Researcher: The target is an AlpA family phage regulatory protein from Acidithiobacillus, possibly one domain of it, and the binder is an antibody Fv.

Target sequence: MDNRLLDVEALAPLLCLAPRTLYNKLCSDPTTLPPRVKVPGTRGPRWRMSDVQDWFEALPLDTRPADLAVPAKRPGRRRKTA

Starting binder: VH: QVQLVQSGAEVKKPGASVKVSCKASGYTFTDYEISWVRQAPGQGLEWMGVIWTDGDTEYAQKLQGRVTMTTDTSTSTAYMELRSLRSDDTAVYYCARDQGFLLDVWGQGTTVTVSS VL: DIQMTQSPSSLSASVGDRVTITCRASEDVSKELSWYQQKPGKAPKLLIYAASILQTGVPSRFSGSGSGTDFTLTISSLQPEDFATYYCQQTHSTTTFGQGTKLEIK

Here is the predicted structure of the unmutated complex.
């Protein structure tokens, strides 16, 4: 488990955002961001790296009609034909 | 319109307590913290503490033991109580909407005068 | 606690002047610094957060810069409504305000 704490300057590049854009999102729609953690004795926003990683893992795939048209290799199984 | 409206001015004697209210409107009260900041006459701003949306508090060390901050989410109101008042507690007391990295909306201030 | 020291404590300037106010932190606060304007008898008003980001509705003549321990607020062309006291605030370790800089009309 990665317990490293991140501030905006550290998190922004991981999200492919400029720090200014991350602050704007915190003000306008923080639900589009990984959940923050409360750190006693700190007022600025902070994130736990493991929570950021979990947030990445929960992101939905961008499913486009073209992507759905390509048959994908199935792990370990074949559909019945009879 | 986002707004914080505070209770009126108070005059107290040393040793008394004061409780200042701060009513929020125009936003979802439970989405933001409330910080309290005071300003003695002719002096700068002094942060007193913050109350989080879950009811947790953190107070300036100087005030630990004398201050209690609470909220009533049903009325969208924050409260700050300062006990064992001294003459150097004479100040204007502000509440402010807090996002951790800025205080973007402030109440109008409540003057508390502690006279010996 | 992190001490925030503003310079100068006061200054006099004329409409149209370029004004620079500095804030020094006793420890590295990264970019976790805000600037507020306060007029007599009024609550403070947020101008700048994260060292350099203008709050919505703040005129573009205001700008902020700095990182670490040294920060600057600049007013590029002073207007009559800018005569006020200015405060910096760090939010890196609890929070503390600078002592203020009073900007007066000359």
């Amino acid at each position: 488990m990665d317990n490293r704490l991140l501030d905006v300057e550290a998190l922004a590049p991981l999200l492919c955002l400029a720090p200014r854009t991350l602050y704007n999102k915190l003000c306008s729609d923080p639900t589009t961001l990984p959940p923050r953690v409360k750190v006693p004795g700190t007022r600025g926003p902070r994130w736990r790296m493991s929570d950021v990683q979990d947030w990445f893992e929960a992101l939905p795939l961008d499913t486009r009609p073209a992507d759905l048209a390509v048959p994908a290799k199935r792990p370990g199984r074949r559909r019945k034909t009879a | 319109q986002v707004q914080l409206v505070q209770s009126g001015a108070e005059v107290k004697k040393p040793g008394a307590s004061v409780k200042v209210s701060c009513k929020a409107s125009g936003y979802t009260f439970t989405d933001y913290e409330i910080s309290w900041v005071r300003q003695a006459p002719g002096q700068g701003l002094e942060w007193m503490g913050v109350i989080w949306t879950d009811g947790d508090t953190e107070y300036a060390q100087k005030l630990q033991g004398r201050v209690t901050m609470t909220t009533d989410t049903s009325t969208s109101t924050a409260y700050m109580e300062l006990r064992s008042l001294r003459s150097d507690d004479t100040a204007v007391y502000y509440c402010a909407r807090d996002q951790g990295f800025l205080l973007d909306v402030w109440g109008q201030g409540t003057t508390v005068t502690v006279s010996s | 606690d992190i001490q925030m020291t503003q310079s100068p404590s006061s200054l006099s300037a004329s409409v149209g002047d370029r004004v620079t106010i500095t804030c020094r932190a006793s420890e590295d606060v990264s970019k976790e610094l805000s600037w507020y304007q306060q007029k007599p008898g009024k609550a403070p008003k947020l101008l700048i957060y994260a060292a350099s980001i203008l709050q919505t509705g703040v005129p573009s003549r205001f700008s902020g810069s700095g990182s670490g321990t040294d920060f600057t607020l600049t007013i590029s062309s002073l207007q009559p409504e800018d005569f006020a006291t200015y405060y910096c605030q760090q939010t890196h370790s609890t929070t503390t305000f600078g002592q203020g800089t009073k900007l007066e009309i000359k």

Where do they meet?

Modeller: At a basic target loop running from Arg36 to Arg46, and a helical face bearing Arg20, Tyr23, Leu26 and Cys27. Target residues have no prefix, while H: and L: mark the binder's heavy and light chains, each numbered sequentially. All structures and outcomes here come from computation, not from laboratory measurement. Each candidate is built on and compared with the best design so far, the reference.

Researcher: In CDR-L3, L:Thr94 rests against Gly41, and their backbones share a hydrogen bond. What does L:Thr94→His do?

Modeller: The modelled interface improves, making this the reference. Histidine keeps the backbone bond, while bonds to Gly44 and Asn24 disappear elsewhere, so the contacts do not explain the gain.

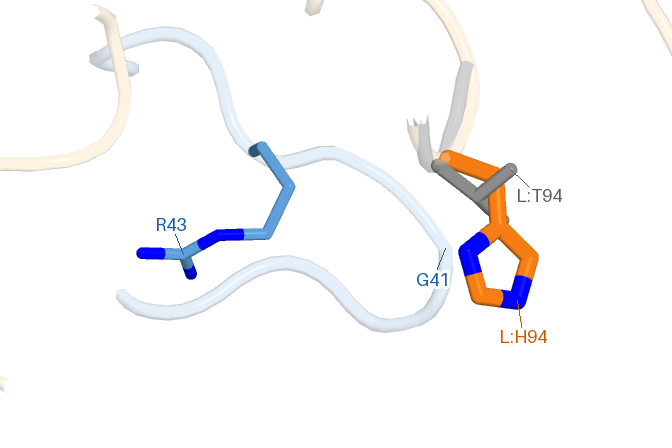
L:Thr94→His near Gly41 and Arg43, with the old side chain gray, the new one orange and target residues blue. Here and below, any dashes link polar atoms that lie close in one sampled model; the text follows the consensus of the predictions, so the two can differ.

Researcher: And L:Ile53→Val/L:Thr91→Ser? The CDR-L2 isoleucine touches Arg20 and Tyr23; the CDR-L3 threonine touches Arg43 and bonds to the Gly44 backbone.

Modeller: The modelled interface deteriorates sharply, and the pair is dropped. Valine loses Tyr23, and neither serine nor L:Thr95 lies against Arg43. Looser packing may be responsible, but neither mutation can be singled out.

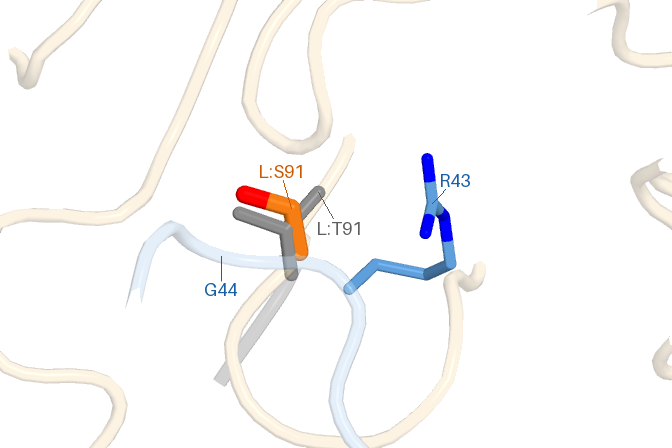
L:Thr91→Ser beside Arg43 and Gly44.

Researcher: What about L:Ile53→Val/L:Thr95→Pro, pairing the same valine with a change to a CDR-L3 threonine that contacts Arg43?

Modeller: This improves the modelled interface, and both join the reference. Valine touches only Arg20, proline stays against Arg43, and L:Ser93 gains a backbone bond to that arginine. Proline might steady the loop, although its contribution is not isolated.

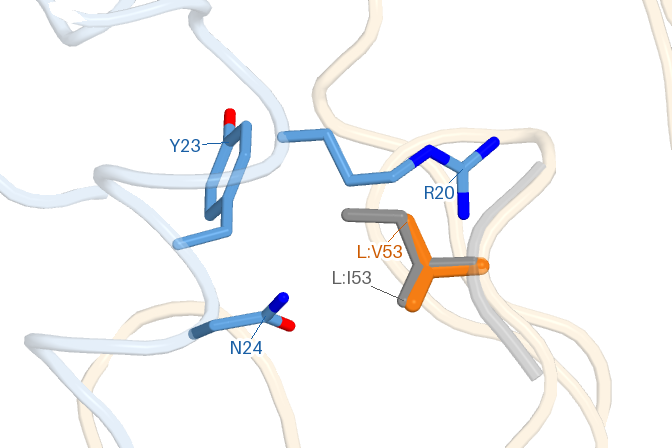
L:Ile53→Val beside Arg20, Tyr23 and Asn24.

Researcher: H:Leu102, in CDR-H3, only grazes Cys27. How does H:Leu102→Lys fare?

Modeller: The modelled interface improves, so lysine is carried forward. It too only grazes Cys27, but H:Glu33 now lies against Arg43 and H:Gln99 bonds to the Leu26 backbone. The benefit is probably indirect.

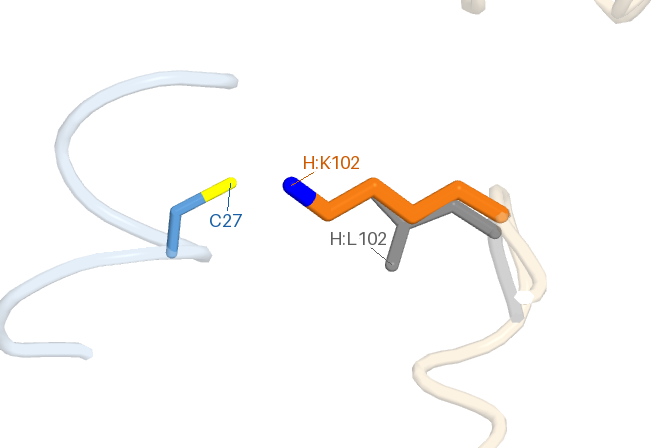
H:Leu102→Lys beside Cys27.

Researcher: L:Glu32 in CDR-L1 forms a salt bridge with Arg46 but sits near the similarly charged Asp7. What comes of L:Glu32→Tyr?

Modeller: The modelled interface deteriorates, and glutamate stays. Tyrosine contacts Asp7, Val8, Gly44 and Pro45, bonding to the Val8 and Pro45 backbones, yet this apparently cannot replace the salt bridge.

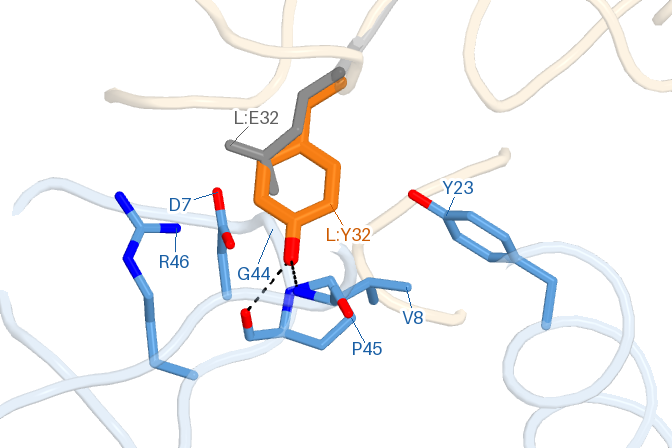
L:Glu32→Tyr among Asp7, Val8, Gly44, Pro45 and Arg46.

Researcher: H:Val50→Tyr/H:Lys102→Leu enlarges a CDR-H2 residue touching Arg43 and restores leucine near Cys27. What happens?

Modeller: With both, the modelled interface deteriorates, so neither is kept. Tyrosine still meets Arg43, but leucine has no stable contact, and the bonds from H:Gln99 to Leu26 and L:Thr91 to Arg43 vanish. Losing lysine may account for this without tyrosine being harmful.

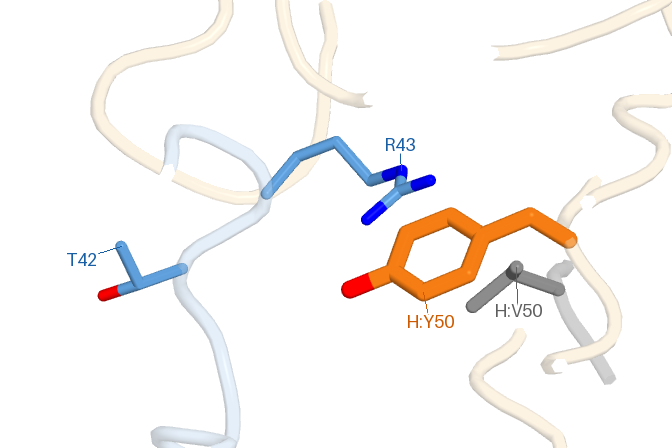
H:Val50→Tyr beside Thr42 and Arg43.

Researcher: H:Phe101 in CDR-H3 nestles among Tyr23, Leu26, Cys27 and Pro45. What about H:Phe101→Leu?

Modeller: The modelled interface deteriorates. Leucine reaches only Tyr23 and Pro45, suggesting that the larger ring fills this hydrophobic patch better. Phenylalanine remains.

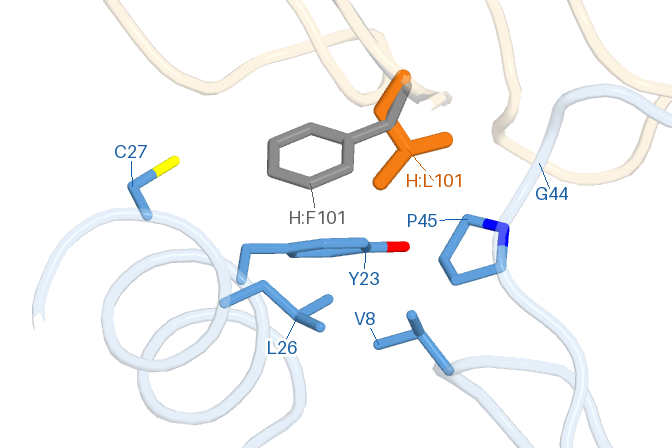
H:Phe101→Leu among Tyr23, Leu26, Cys27 and Pro45.

Researcher: And L:Ser93→Leu, where the CDR-L3 backbone bonds to that of Arg43?

Modeller: The modelled interface holds about level, leaving the reference in place. Leucine keeps the bond, which plausibly depends little on the side chain.

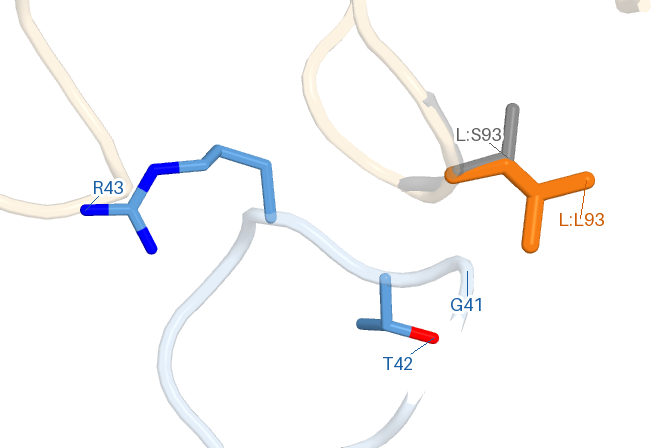
L:Ser93→Leu beside Gly41, Thr42 and Arg43.

Researcher: L:Ser52 in CDR-L2 hardly reaches Arg20. What does L:Ser52→Gly do?

Modeller: It leaves the modelled interface much the same and is not adopted. Glycine's contact is equally marginal, so the serine hydroxyl probably contributes little.

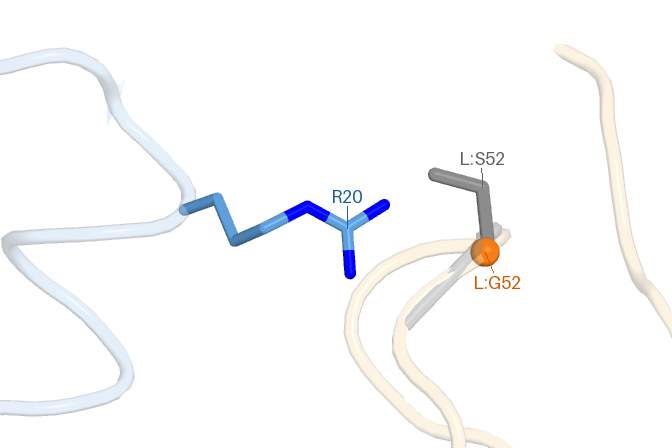
L:Ser52→Gly beside Arg20.

Researcher: And L:Ser52→Asp, placing an acid near that arginine?

Modeller: Again the modelled interface scarcely changes, and serine stays. Aspartate forms no salt bridge, perhaps because the position is too peripheral.

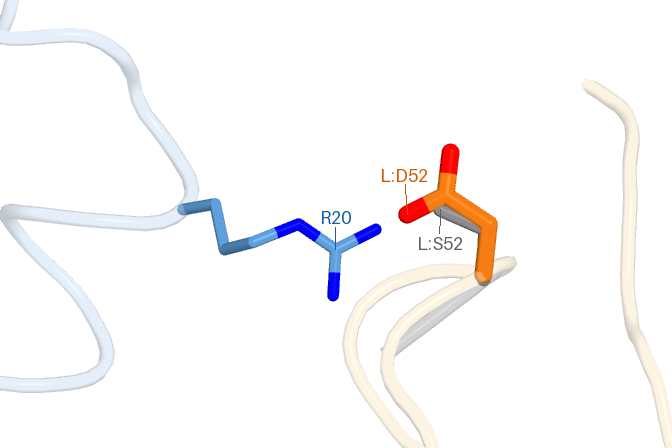
L:Ser52→Asp beside Arg20.

Researcher: L:Thr91 currently makes backbone bonds with Arg43 and Gly44. How does L:Thr91→Ser fare alone?

Modeller: The modelled interface is essentially unchanged, and the reference stands. Serine retains only the Gly44 bond. Since L:Val53 is present too, the earlier setback with this pair seems to depend on the surrounding sequence, possibly position L:95.

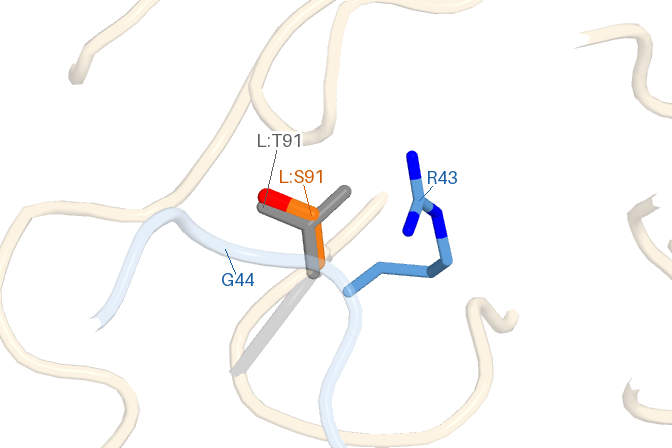
L:Thr91→Ser with Arg43 and Gly44.

Researcher: H:Glu33 in CDR-H1 forms a salt bridge with Arg43, as H:Asp54 in CDR-H2 does with Lys38. What follows from H:Glu33→Asp/H:Asp54→Lys?

Modeller: The modelled interface deteriorates, and both are discarded. The new aspartate pairs with Lys38 and Arg43, while lysine finds no lasting partner. Reversing a charge beside Lys38 is a plausible cause, though not separable from shortening the glutamate.

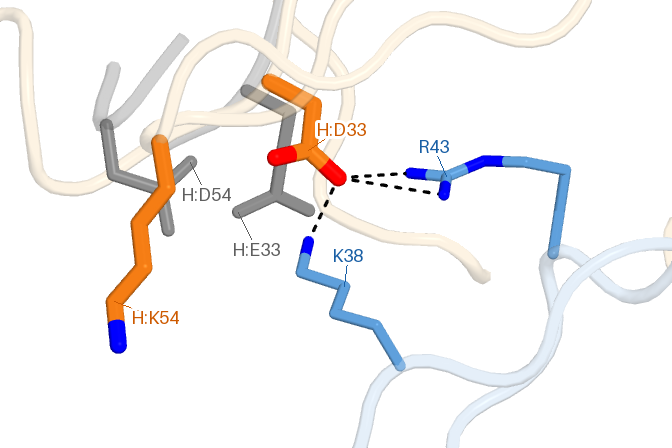
H:Glu33→Asp/H:Asp54→Lys beside Lys38 and Arg43.

Researcher: L:Pro95 lies against Arg43. What about L:Pro95→Asp?

Modeller: Here the modelled interface deteriorates severely, so proline stays. Aspartate hardly meets Arg43, and L:Thr91 and L:Ser93 lose their backbone bonds to it. Loop shape and packing seem to matter more here than complementary charge.

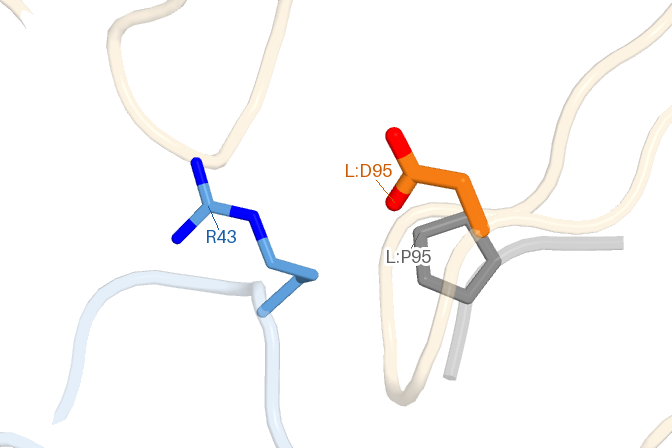
L:Pro95→Asp beside Arg43.

Researcher: And H:Trp52→Pro, replacing the CDR-H2 ring that leans on Lys38?

Modeller: The modelled interface deteriorates greatly, and tryptophan is retained. Proline only brushes Lys38, which loses its salt bridge with H:Asp56 and gains one with H:Glu33. The ring probably positions the lysine, and proline may also distort the loop.

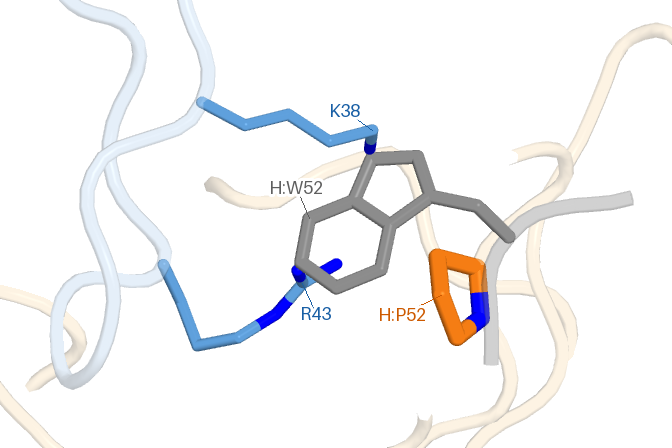
H:Trp52→Pro beside Lys38 and Arg43.

Researcher: L:His94 touches Gly41 and bonds to its backbone. What does L:His94→Glu change?

Modeller: Little shifts in the modelled interface's standing, so histidine remains. Glutamate preserves the backbone bond. Threonine makes it too, so that bond cannot explain the differences among them.

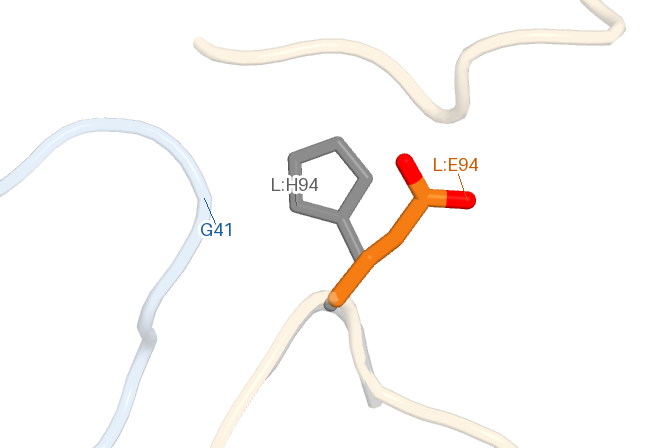
L:His94→Glu beside Gly41.

Researcher: H:Phe101→Tyr/L:Tyr49→Gln alters the ring in the hydrophobic patch and a framework residue against Tyr23. How does that candidate do?

Modeller: Its modelled interface deteriorates steeply, and it is set aside. The new tyrosine trades packing against Cys27 for a bond to its backbone, while glutamine nearly loses Tyr23. Either the added hydroxyl or the lost aromatic contact could be costly.

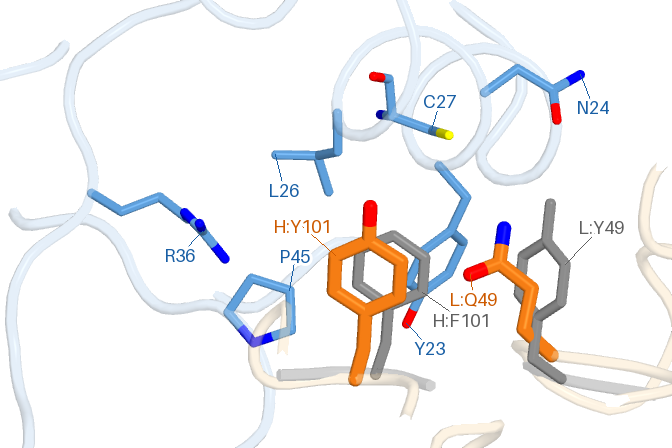
H:Phe101→Tyr/L:Tyr49→Gln among Tyr23, Leu26, Cys27 and Pro45.

Researcher: H:Gln99 in CDR-H3 bonds to the Leu26 backbone and, through its own backbone, to Arg36. What about H:Gln99→Tyr?

Modeller: The modelled interface stays comparable, and glutamine is kept. Tyrosine preserves the Arg36 bond and rests on Cys27, perhaps offsetting the lost Leu26 bond.

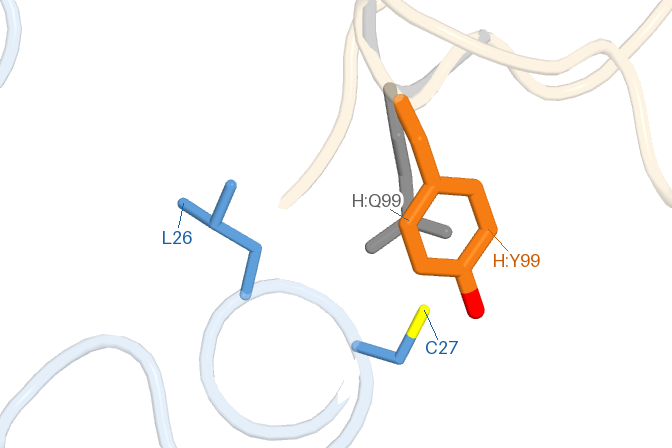
H:Gln99→Tyr beside Leu26 and Cys27.

Researcher: H:Asp56 in CDR-H2 pairs with Lys38, and H:Gly100 in CDR-H3 skims Arg43, Gly44 and Pro45. What does H:Asp56→Trp/H:Gly100→Asp do?

Modeller: The modelled interface deteriorates markedly, so neither is adopted. Tryptophan lies against Lys38 and Pro40, and the new aspartate forms salt bridges with Arg36 and Arg43, but backbone bonds to both arginines are lost elsewhere. Crowding at the former glycine or removal of an acid from Lys38 may outweigh the additions.

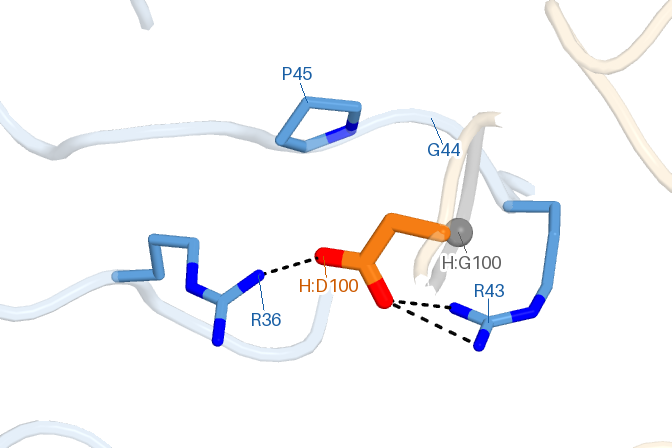
H:Gly100→Asp among Arg36, Arg43, Gly44 and Pro45.

Researcher: Which design is best overall?

Modeller: The one carrying H:Leu102→Lys/L:Ile53→Val/L:Thr94→His/L:Thr95→Pro. Its modelled interface improves greatly over the start and is predicted with confidence.

Final binder: VH: QVQLVQSGAEVKKPGASVKVSCKASGYTFTDYEISWVRQAPGQGLEWMGVIWTDGDTEYAQKLQGRVTMTTDTSTSTAYMELRSLRSDDTAVYYCARDQGFKLDVWGQGTTVTVSS VL: DIQMTQSPSSLSASVGDRVTITCRASEDVSKELSWYQQKPGKAPKLLIYAASVLQTGVPSRFSGSGSGTDFTLTISSLQPEDFATYYCQQTHSHPTFGQGTKLEIK

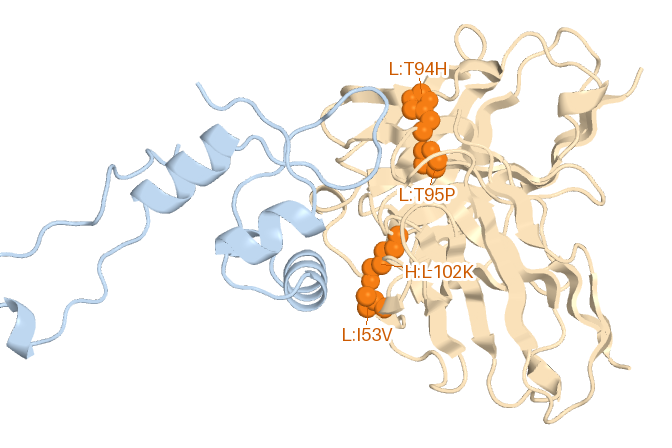
The whole final complex, with the target pale blue, the binder pale orange and side chains that differ from the start as orange spheres.

Researcher: What does this target want from a binder?

Modeller: The predictions favor acids facing its basic loop: H:Glu33 and H:Asp98 at Arg43, H:Asp54 and H:Asp56 at Lys38, and L:Glu32 at Arg46. They also favor aromatic packing, with H:Trp52 on Lys38, H:Phe101 in the hydrophobic patch and possibly L:Tyr49 on Tyr23. CDR-L3 pairs with the backbone of Gly41, Arg43 and Gly44, doing well with histidine or glutamate at L:94 and proline at L:95. Lysine is preferred to leucine at H:102, while L:52, L:93 and H:99 tolerate the substitutions tried.

The predictions argue against removing those rings, trading salt bridges for bulk, or adding an acid merely because an arginine is near, particularly at L:95 and perhaps at H:100.